# Minibinder variants against HupH

The target was the HupH hydrogenase expression protein from Rhodopseudomonas.

Target sequence: MRVGYTSVAESDDVEMHVLPLGHDNASRRSLTGAGTIAALATRGGAELMQQCPRLAELLAQLRAALVAQRADAPTTLIRVDQLDADERGLLGDILGEGEVSGIVALPDRRVAQIQESVLAGLWRVRIEGEAGQLALDYLEIGTIPEIVARAAQDFPAAEIAINESPAGAMNVMPVLAEIRQRMAAHRASAPSHVINFTLLPMSPADMAHLASTLGNGPIQLYSRGYGSCRVLATGARHVWSVQFLNAMETPILDTIEIGDVPAAVRAADEDFQDSAERLGEIIEAYFA

Starting binder sequence: MSPSDLFWEALDDLFDADMEANGGEFSFVDFDDPDNAEAREALDNMADKIDEYLKTRKKDGVDRMTDFIDKIENLDDEELYKI

In silico complex, binder last:
């Protein structure tokens, strides 16, 4: 039984398998710097980039911003919802689809779609309104998009209400007490704390009480990096369900992590410089 | 079923519709494309569930997110901003 969520969403273990055999990776499998350059050359990318001077300027701005970015600094954001169809196509080819993706609930019946590019630490965020109308499309450079961090801080409850456990829930109450203590003690940038349910004798009644106490939150992220995982905000602030998956997208480990947005979905500080170098290679190949 | 649970169901439906529309790969959905009608229907179904979920949240937090999105909407195109 999974902590913090009813398992009616088992379809996500199949659908989060975004790398199945048979996926058309011809344009995306080549998402390294060298592979991106080859894909652009095959599709006439050099000619298109010469025809898209606004995109050329955007890429130069992004490279400079990546060079300057630090993990502990404010993120850097630029709107791109003004691009035309050719520019969007080429930008999409350059950015590709990196390790982390997900969705955030937003006010006024909106949703944010989040996708890390193949340039780690460079994110695309699209905000969709009612009936699917695109409201915003922007790029963001940072460890995680600010909208994710804000949703994680502002929507979950600061406290949990711990009710007496039902009969048969012999082991959940100490876990809830630990979660409550860790929630209260957590400060920004403090190390996270992980509770691993493989190591605990939790009955179905224990897990059900845990799930109902934590509730579900506004964020679902998937990482296909080293060790695929789903990262789910709970209804309790700083409390995350982190579910590790095997190659068949079957959950093999359920954890609760108490802390900031989990590291599994954050870019690392060194990623910004690495991404700046990769982007510089693309720019030199097609704008020199 | 709580508003939080209904929201999660809608989120999974949207994600599944996106995967089906894009051949088993999660990617951005163009909701105006007729080939993405299933994903657009999922988003429409999700709208009420998002609204019900956020009604259970503190108003100050919801207002701060609304203000943040309004701030981004008012930024000039083609300029970098520290956020």
């Amino acid at each position: 039984m999974r902590v913090g969520y009813t398992s009616v969403a088992e379809s996500d273990d199949v659908e989060m398998h975004v790398l199945p055999l048979g996926h058309d990776n011809a344009s995306r499998r080549s998402l390294t710097g060298a592979g991106t350059i080859a894909a652009l050359a095959t599709r006439g990318g050099a000619e298109l980039m010469q025809q898209c001077p606004r995109l050329a300027e955007l890429l130069a701005q992004l490279r400079a911003a990546l060079v300057a970015q630090r993990a502990d600094a404010p993120t850097t954001l630029i709107r791109v919802d003004q691009l035309d169809a050719d520019e969007r196509g080429l930008l999409g080819d350059i950015l590709g689809e990196g390790e982390v993706s997900g969705i955030v609930a937003l006010p006024d019946r909106r949703v944010a779609q989040i996708q890390e590019s193949v340039l780690a630490g460079l994110w695309r965020v699209r905000i969709e309104g009612e009936a699917g109308q695109l409201a915003l499309d922007y790029l963001e450079i940072g460890t995680i998009p600010e909208i994710v961090a804000r949703a994680a801080q502002d929507f979950p409850a600061a406290e949990i209400a711990i009710n007496e456990s039902p009969a048969g829930a012999m082991n959940v109450m100490p876990v809830l007490a630990e979660i409550r203590q860790r929630m209260a003690a957590h400060r920004a940038s403090a190390p996270s704390h992980v509770i691993n349910f493989t190591l605990l004798p939790m009955s179905p009644a224990d897990m059900a009480h845990l799930a109902s106490t934590l509730g579900n939150g506004p964020i679902q992220l998937y990482s296909r990096g080293y060790g695929s995982c789903r990262v789910l905000a709970t209804g309790a602030r700083h409390v995350w369900s982190v579910q590790f998956l095997n190659a068949m997208e079957t959950p093999i480990l359920d954890t609760i992590e108490i802390g900031d947005v989990p590291a599994a979905v954050r870019a690392a500080d060194e990623d910004f410089q690495d991404s700046a170098e990769r982007l510089g290679e693309i720019i030199e190949a097609y704008f020199a | 079923m709580s508003p939080s649970d209904l929201f999660w169901e809608a989120l999974d439906d949207l994600f599944d519709a996106d995967m089906e529309a894009n051949g088993g790969e999660f990617s951005f959905v163009d909701f105006d494309d007729p080939d993405n009608a299933e994903a657009r229907e999922a988003l429409d179904n999700m709208a009420d569930k998002i609204d019900e979920y956020l009604k259970t949240r503190k108003k100050d937090g919801v207002d701060r997110m609304t203000d943040f999105i309004d701030k981004i909407e008012n930024l000039d195109d083609e300029e970098l901003y520290k956020i």

All structures and outcomes were computed rather than measured, with each effect resting on a structure prediction model's score for the interface.

## Round 1: Glu25→Ile

The binder edit Glu25→Ile came out level with the starting design, which remained the reference, meaning the best design so far. In a binder loop, Glu25 had sat near the target's similarly charged Glu97. Isoleucine removed that pairing but only grazed target Tyr222 and Arg224, suggesting that the repulsion had cost little.

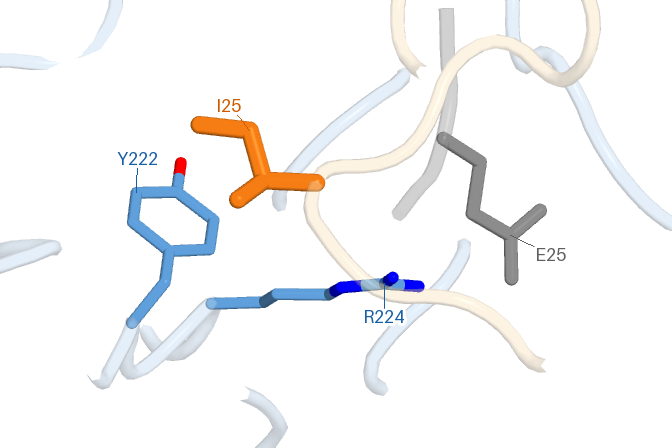
Glu25→Ile near target Tyr222 and Arg224, with the old binder laid onto the new pose, the old side chain gray, the new one orange and target residues blue. The close-ups each come from a single predicted structure, whose polar contacts are dashed; a bond that most other predictions lack is treated as absent in the text.

## Round 2: Ile72→Val

Ile72→Val made no appreciable difference to the score and was not kept. From the binder's third helix, both side chains rested against target Leu77, Leu136 and Tyr138. This hydrophobic patch apparently tolerated a branched residue one carbon smaller.

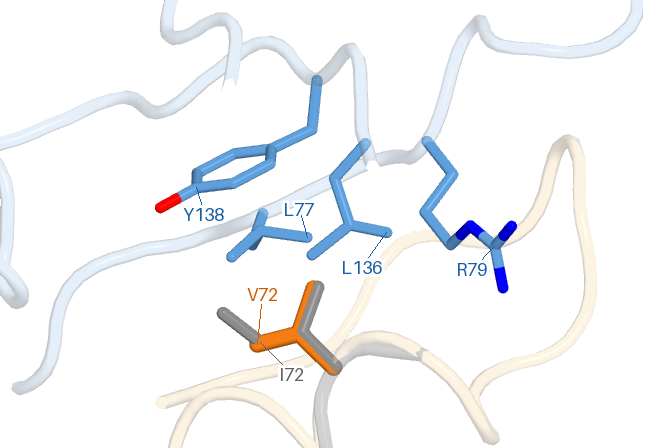
Ile72→Val with target Leu77, Arg79, Leu136 and Tyr138.

## Round 3: Ala47→Asp + Ile69→Val

Ala47→Asp + Ile69→Val came out ahead in the prediction and became the reference. In the binder's second helix, Asp47 lay against target Arg109, as alanine had. In the third, Val69 kept isoleucine's contact with target Arg110 but no longer reached Leu106 or Ile127. Elsewhere, binder Asp12 gained a salt bridge to target Arg230.

An acid beside Arg109 may have been favorable, although Asp47 formed no salt bridge. Because the edits came together, neither could be credited alone.

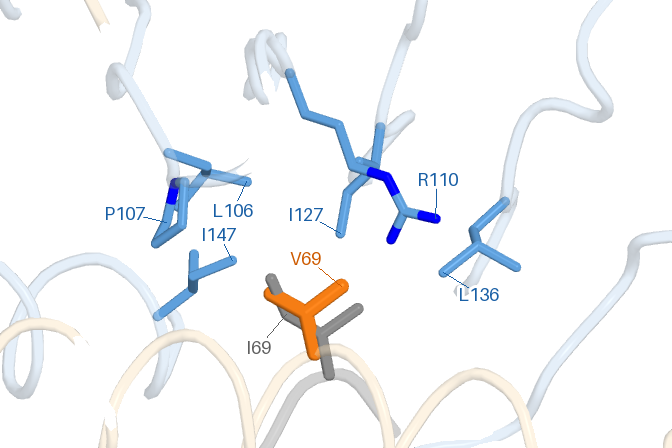
Ile69→Val among target residues including Leu106, Arg110 and Ile127.

## Round 4: Leu14→Ile

Leu14→Ile was inferior by the score and was dropped. Leucine, in the binder's first helix, had nestled against target Ile103 and Val111, whereas isoleucine held no consistent contact. The two are the same size, so shape was the likely cause: isoleucine branches closer to the backbone.

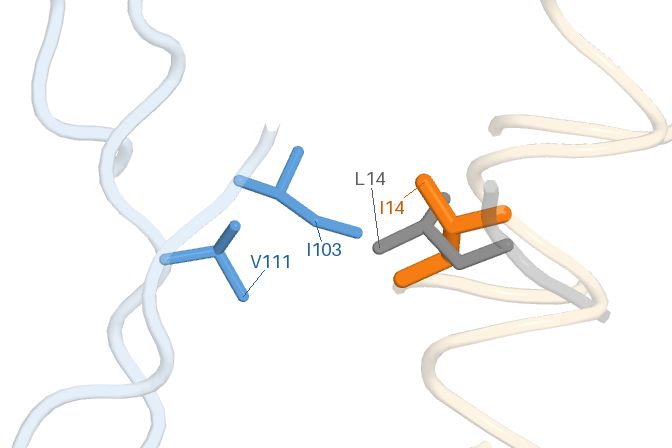
Leu14→Ile beside target Ile103 and Val111.

## Round 5: Phe28→Lys

With Phe28→Lys, the design fell far behind in the prediction, and the reference stood. The ring of this binder loop residue had lain across target Gln113, Ile114, Gln115, Arg124 and Arg126. Lysine left all of them and met target Glu97 instead. A flexible, positive chain was probably a poor substitute for a flat ring on strands already bearing arginines.

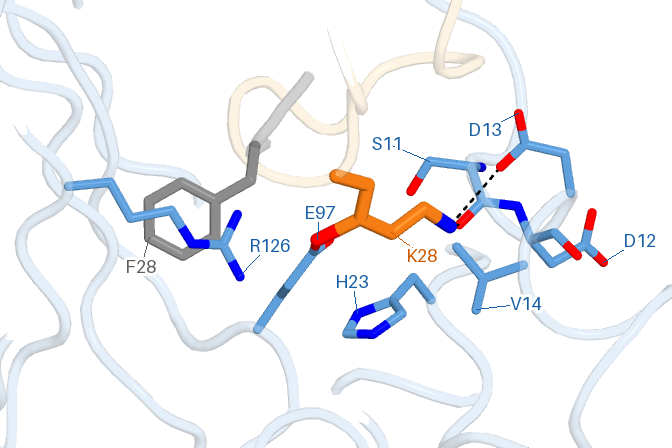
Phe28→Lys with target residues including Asp12, Asp13, Glu97 and Arg126.

## Round 6: Leu14→Phe

Leu14→Phe came out behind the reference and was set aside. The ring kept contact with target Ile103 but missed Val111, and binder Ser4 lost its hydrogen bonds to target Asn216. Taken with round 4, this suggested that the site favored leucine's shape over hydrophobic bulk in general.

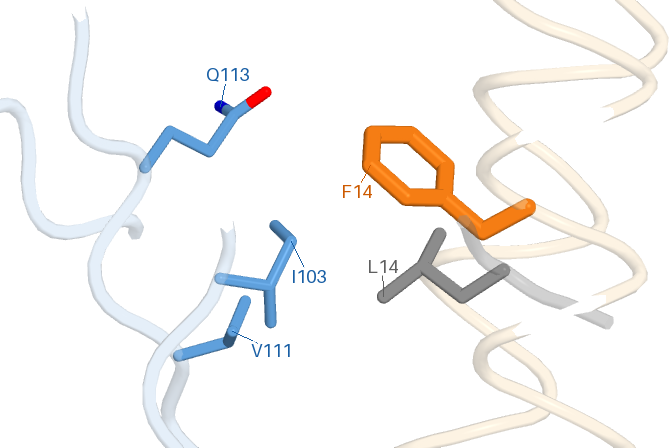
Leu14→Phe beside target Ile103, Val111 and Gln113.

## Round 7: Met19→Tyr + Phe28→Ser

By the score, Met19→Tyr + Phe28→Ser was far inferior, and neither edit was kept. In the binder's first helix, Met19 had only brushed target Tyr222 and Arg230, while tyrosine reached target Glu249 and hydrogen-bonded to it. Binder Ser28 offered a hydrogen bond to target Arg126 in place of the ring's broad contact. Round 5 made the missing ring the likelier cause, though the tyrosine's effect was not isolated.

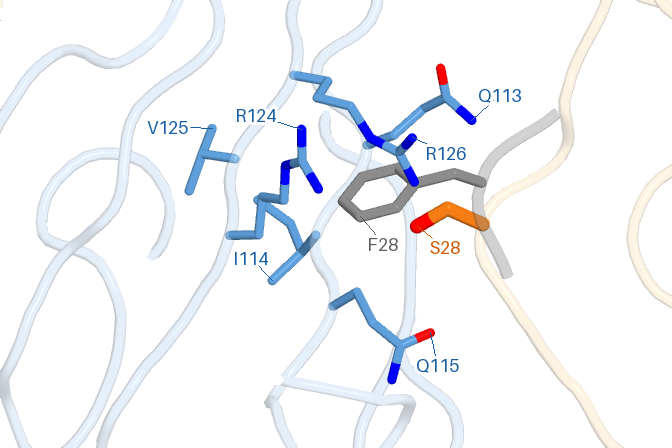
Phe28→Ser over target Gln113 to Gln115 and Arg124 to Arg126.

## Round 8: Phe26→Leu + Phe28→Asp

Phe26→Leu + Phe28→Asp finished far behind in the prediction and was discarded. In the binder loop, Phe26 had covered target Ser101, Gly102, Ile103 and Tyr222, with a backbone hydrogen bond to Ser101. Leucine merely skimmed target Arg126, binder Asp28 formed a salt bridge with that same arginine, and the pose shifted. The charge pair seemingly could not replace the two aromatic rings.

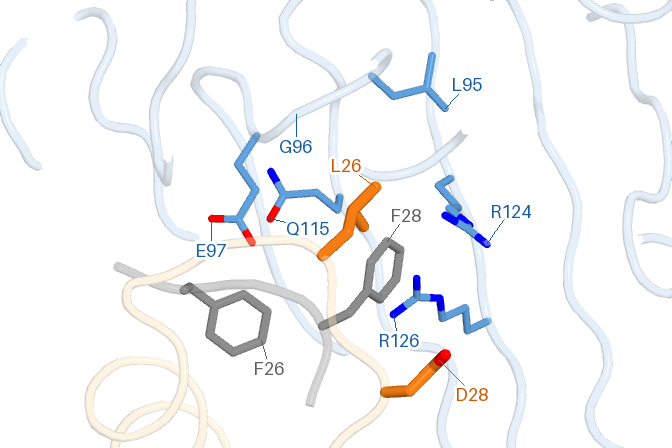
Phe26→Leu + Phe28→Asp near target Glu97, Gln115, Arg124 and Arg126, with the old binder laid onto the new pose.

## Round 9: Asp47→Tyr

Asp47→Tyr scored about the same as the reference, so aspartate stayed. Tyrosine extended the contact from target Arg109 to Arg110, Val111, Gly129 and Glu130, while binder Leu11, Leu14 and Phe15 lost some hydrophobic contact. Gains and losses may have cancelled, and an acid did not appear essential here.

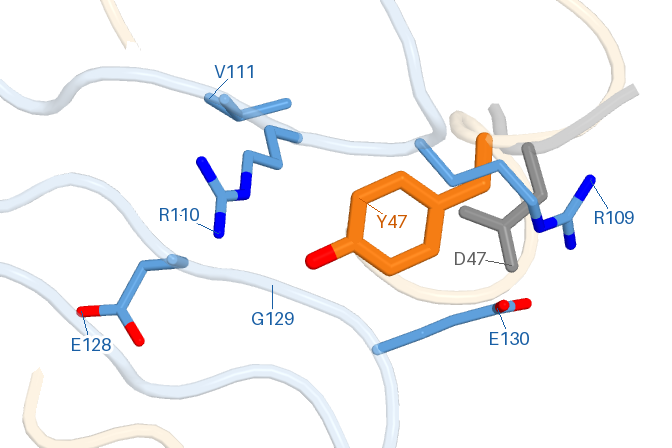
Asp47→Tyr with target Arg109 to Val111 and Glu128 to Glu130.

## Round 10: Trp8→Lys

Trp8→Lys proved superior by the score and was carried forward. In the binder's first helix, tryptophan had touched target Arg2, Asn216, Gln220 and Leu232. Lysine retained only Asn216 and sat near the positive target Arg230, so the local contacts did not explain the gain. Elsewhere, binder Ser4 and Asp51 gained hydrogen bonds to the target backbone at Asn216 and Arg109, respectively, perhaps reflecting a small resettling of the binder.

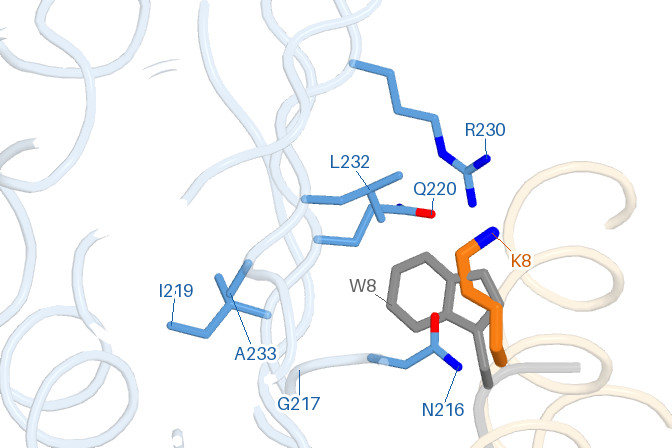
Trp8→Lys among target residues including Asn216, Gln220, Arg230 and Leu232.

## Round 11: Leu80→Ile

Leu80→Ile roughly tied with the new reference and was not adopted. This loop position near the binder's C-terminus stayed against target Ile78 and exchanged Thr76 for Gln61. Unlike binder position 14, it seemed to accept either branching pattern.

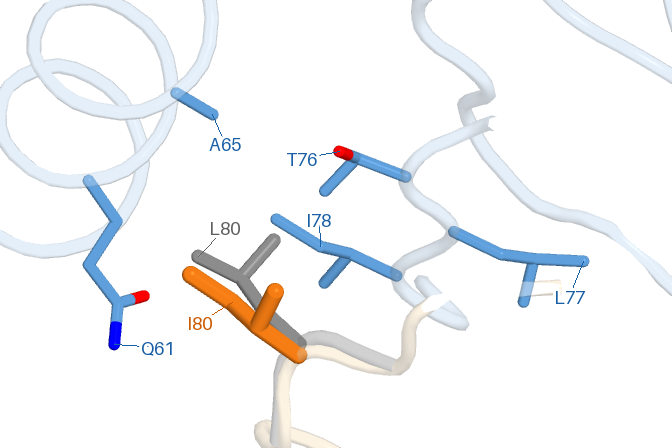
Leu80→Ile near target Gln61, Thr76 and Ile78.

## Round 12: Asp5→Ser + Phe68→Leu

The prediction was essentially unchanged by Asp5→Ser + Phe68→Leu, and the reference held. In the binder's first helix, either residue at position 5 only grazed target Asn216. In the third, Leu68 met target Glu146, Ile147 and Arg150 just as phenylalanine had, suggesting that an aromatic ring was dispensable there.

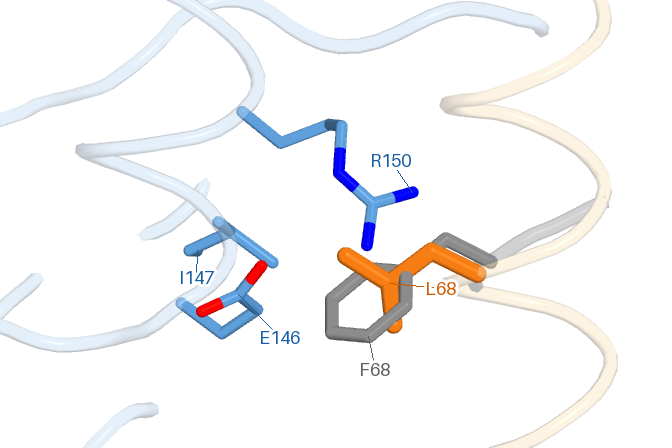
Phe68→Leu against target Glu146, Ile147 and Arg150.

## Round 13: Leu11→Met

Leu11→Met was on a par with the reference and was not retained. From the binder's first helix, leucine had contacted target Gln220, and methionine additionally reached Ile103, Pro218 and Ile219. The cost of ordering a more flexible side chain may have offset its wider reach.

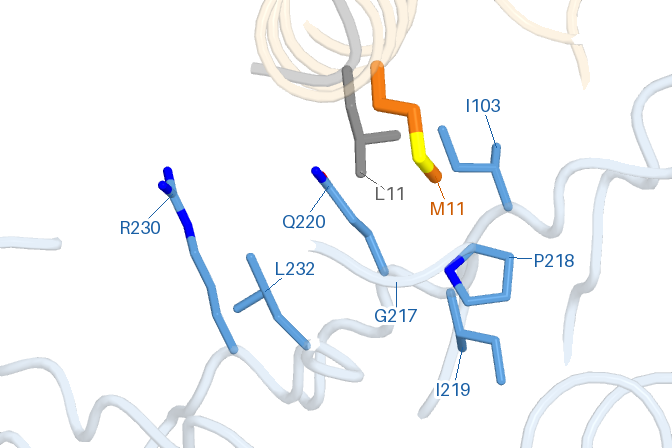
Leu11→Met with target residues including Ile103, Pro218, Ile219 and Gln220.

## Round 14: Asp18→Ile

Asp18→Ile moved ahead in the prediction and became the reference. Aspartate, in the binder's first helix, had no lasting contact with the target, while isoleucine lightly touched target Ile103 and Gln113. Binder Leu11 regained target Ile103 and Pro218, and binder Asp12 hydrogen-bonded to target Gln220, but the same gains had brought no benefit in round 12. Replacing a charge at the edge of a hydrophobic patch was therefore a plausible, though unproven, explanation.

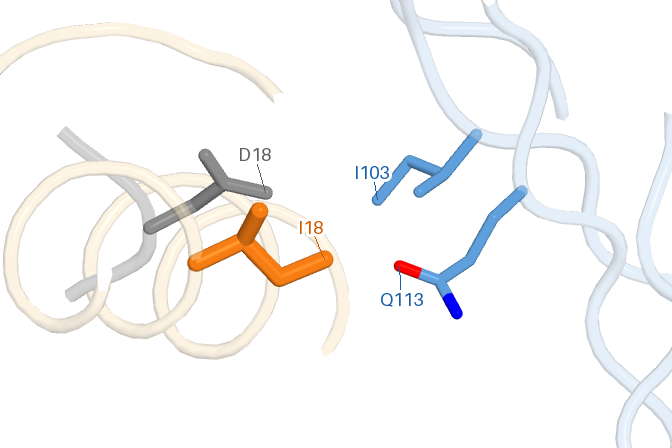
Asp18→Ile beside target Ile103 and Gln113.

## Round 15: Asp77→Asn

Asp77→Asn left the score about where it was, and aspartate was kept. This binder loop residue had formed a salt bridge with target Arg79 while lying near the negative Asp81. Asparagine gave up both the attraction and the repulsion, and hydrogen-bonded to the target backbone at Asp81 and Gln82, in what looked like an even trade.

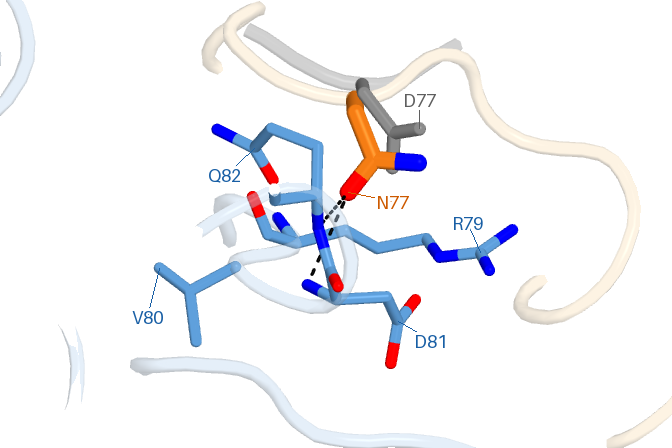
Asp77→Asn alongside target Arg79, Val80, Asp81 and Gln82.

## Round 16: Asp51→Arg

Asp51→Arg came out neither ahead nor behind, leaving the reference in place. In the binder's second helix, aspartate's salt bridge to target Arg109 gave way to a glancing contact, and binder Asp48 lost its bridge to Arg109 too. These charge pairs probably contributed little, as is common where water competes for them.

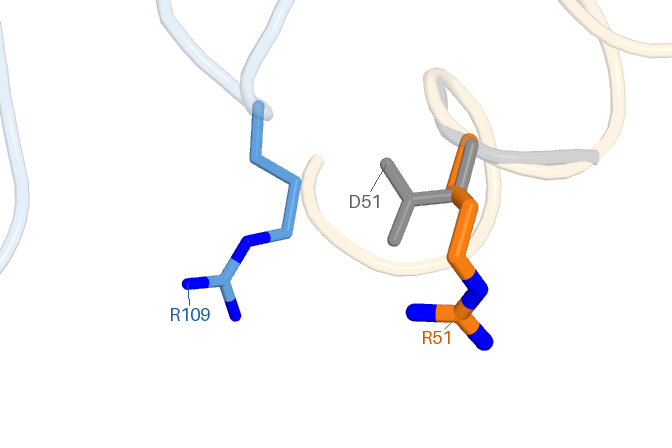
Asp51→Arg next to target Arg109.

## The best design: Trp8→Lys + Asp18→Ile + Ala47→Asp + Ile69→Val

The reference from round 14 ranked highest overall. It was far superior to the starting design by the score, and its interface was predicted with confidence.

Final binder sequence: MSPSDLFKEALDDLFDAIMEANGGEFSFVDFDDPDNAEAREALDNMDDKIDEYLKTRKKDGVDRMTDFVDKIENLDDEELYKI

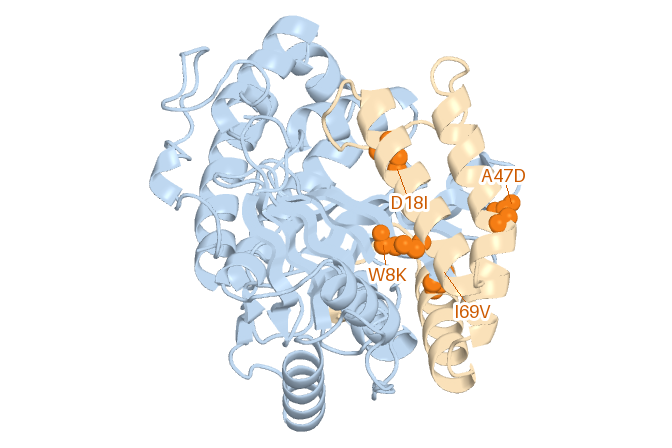
The whole final complex, with the target pale blue, the binder pale orange and the side chains that differ from the start as orange spheres.

## What the predictions favored in a HupH binder

The clearest preference was for phenylalanine at binder position 28, lying across the target strands around Gln113 and Arg126. Binder Phe26 made broad contact nearby, although it was never edited alone. At target Ile103 and Val111, the predictions favored leucine at binder position 14, with isoleucine rather than aspartate at 18. They also preferred lysine to tryptophan at binder position 8, and favored Asp47 and Val69 as a pair.

Binder positions 11, 68, 72 and 80 supplied hydrophobic contact and tolerated the nonpolar replacements tried. Other contacts went untested: binder Phe7, Phe15 and Met65 lay against the target, binder Glu73 formed a salt bridge with target Arg110, and binder Tyr81 and Ile83 paired backbone to backbone with target Leu77 and Thr75.

The predictions argued against a charged or small polar residue at binder position 28, and against isoleucine or phenylalanine at 14. Altering charges at binder positions 25, 51 and 77 earned nothing, nor did simply widening contact at 11 or 47. The favored binder kept its aromatic loop intact and presented well-fitting nonpolar side chains around target Ile103.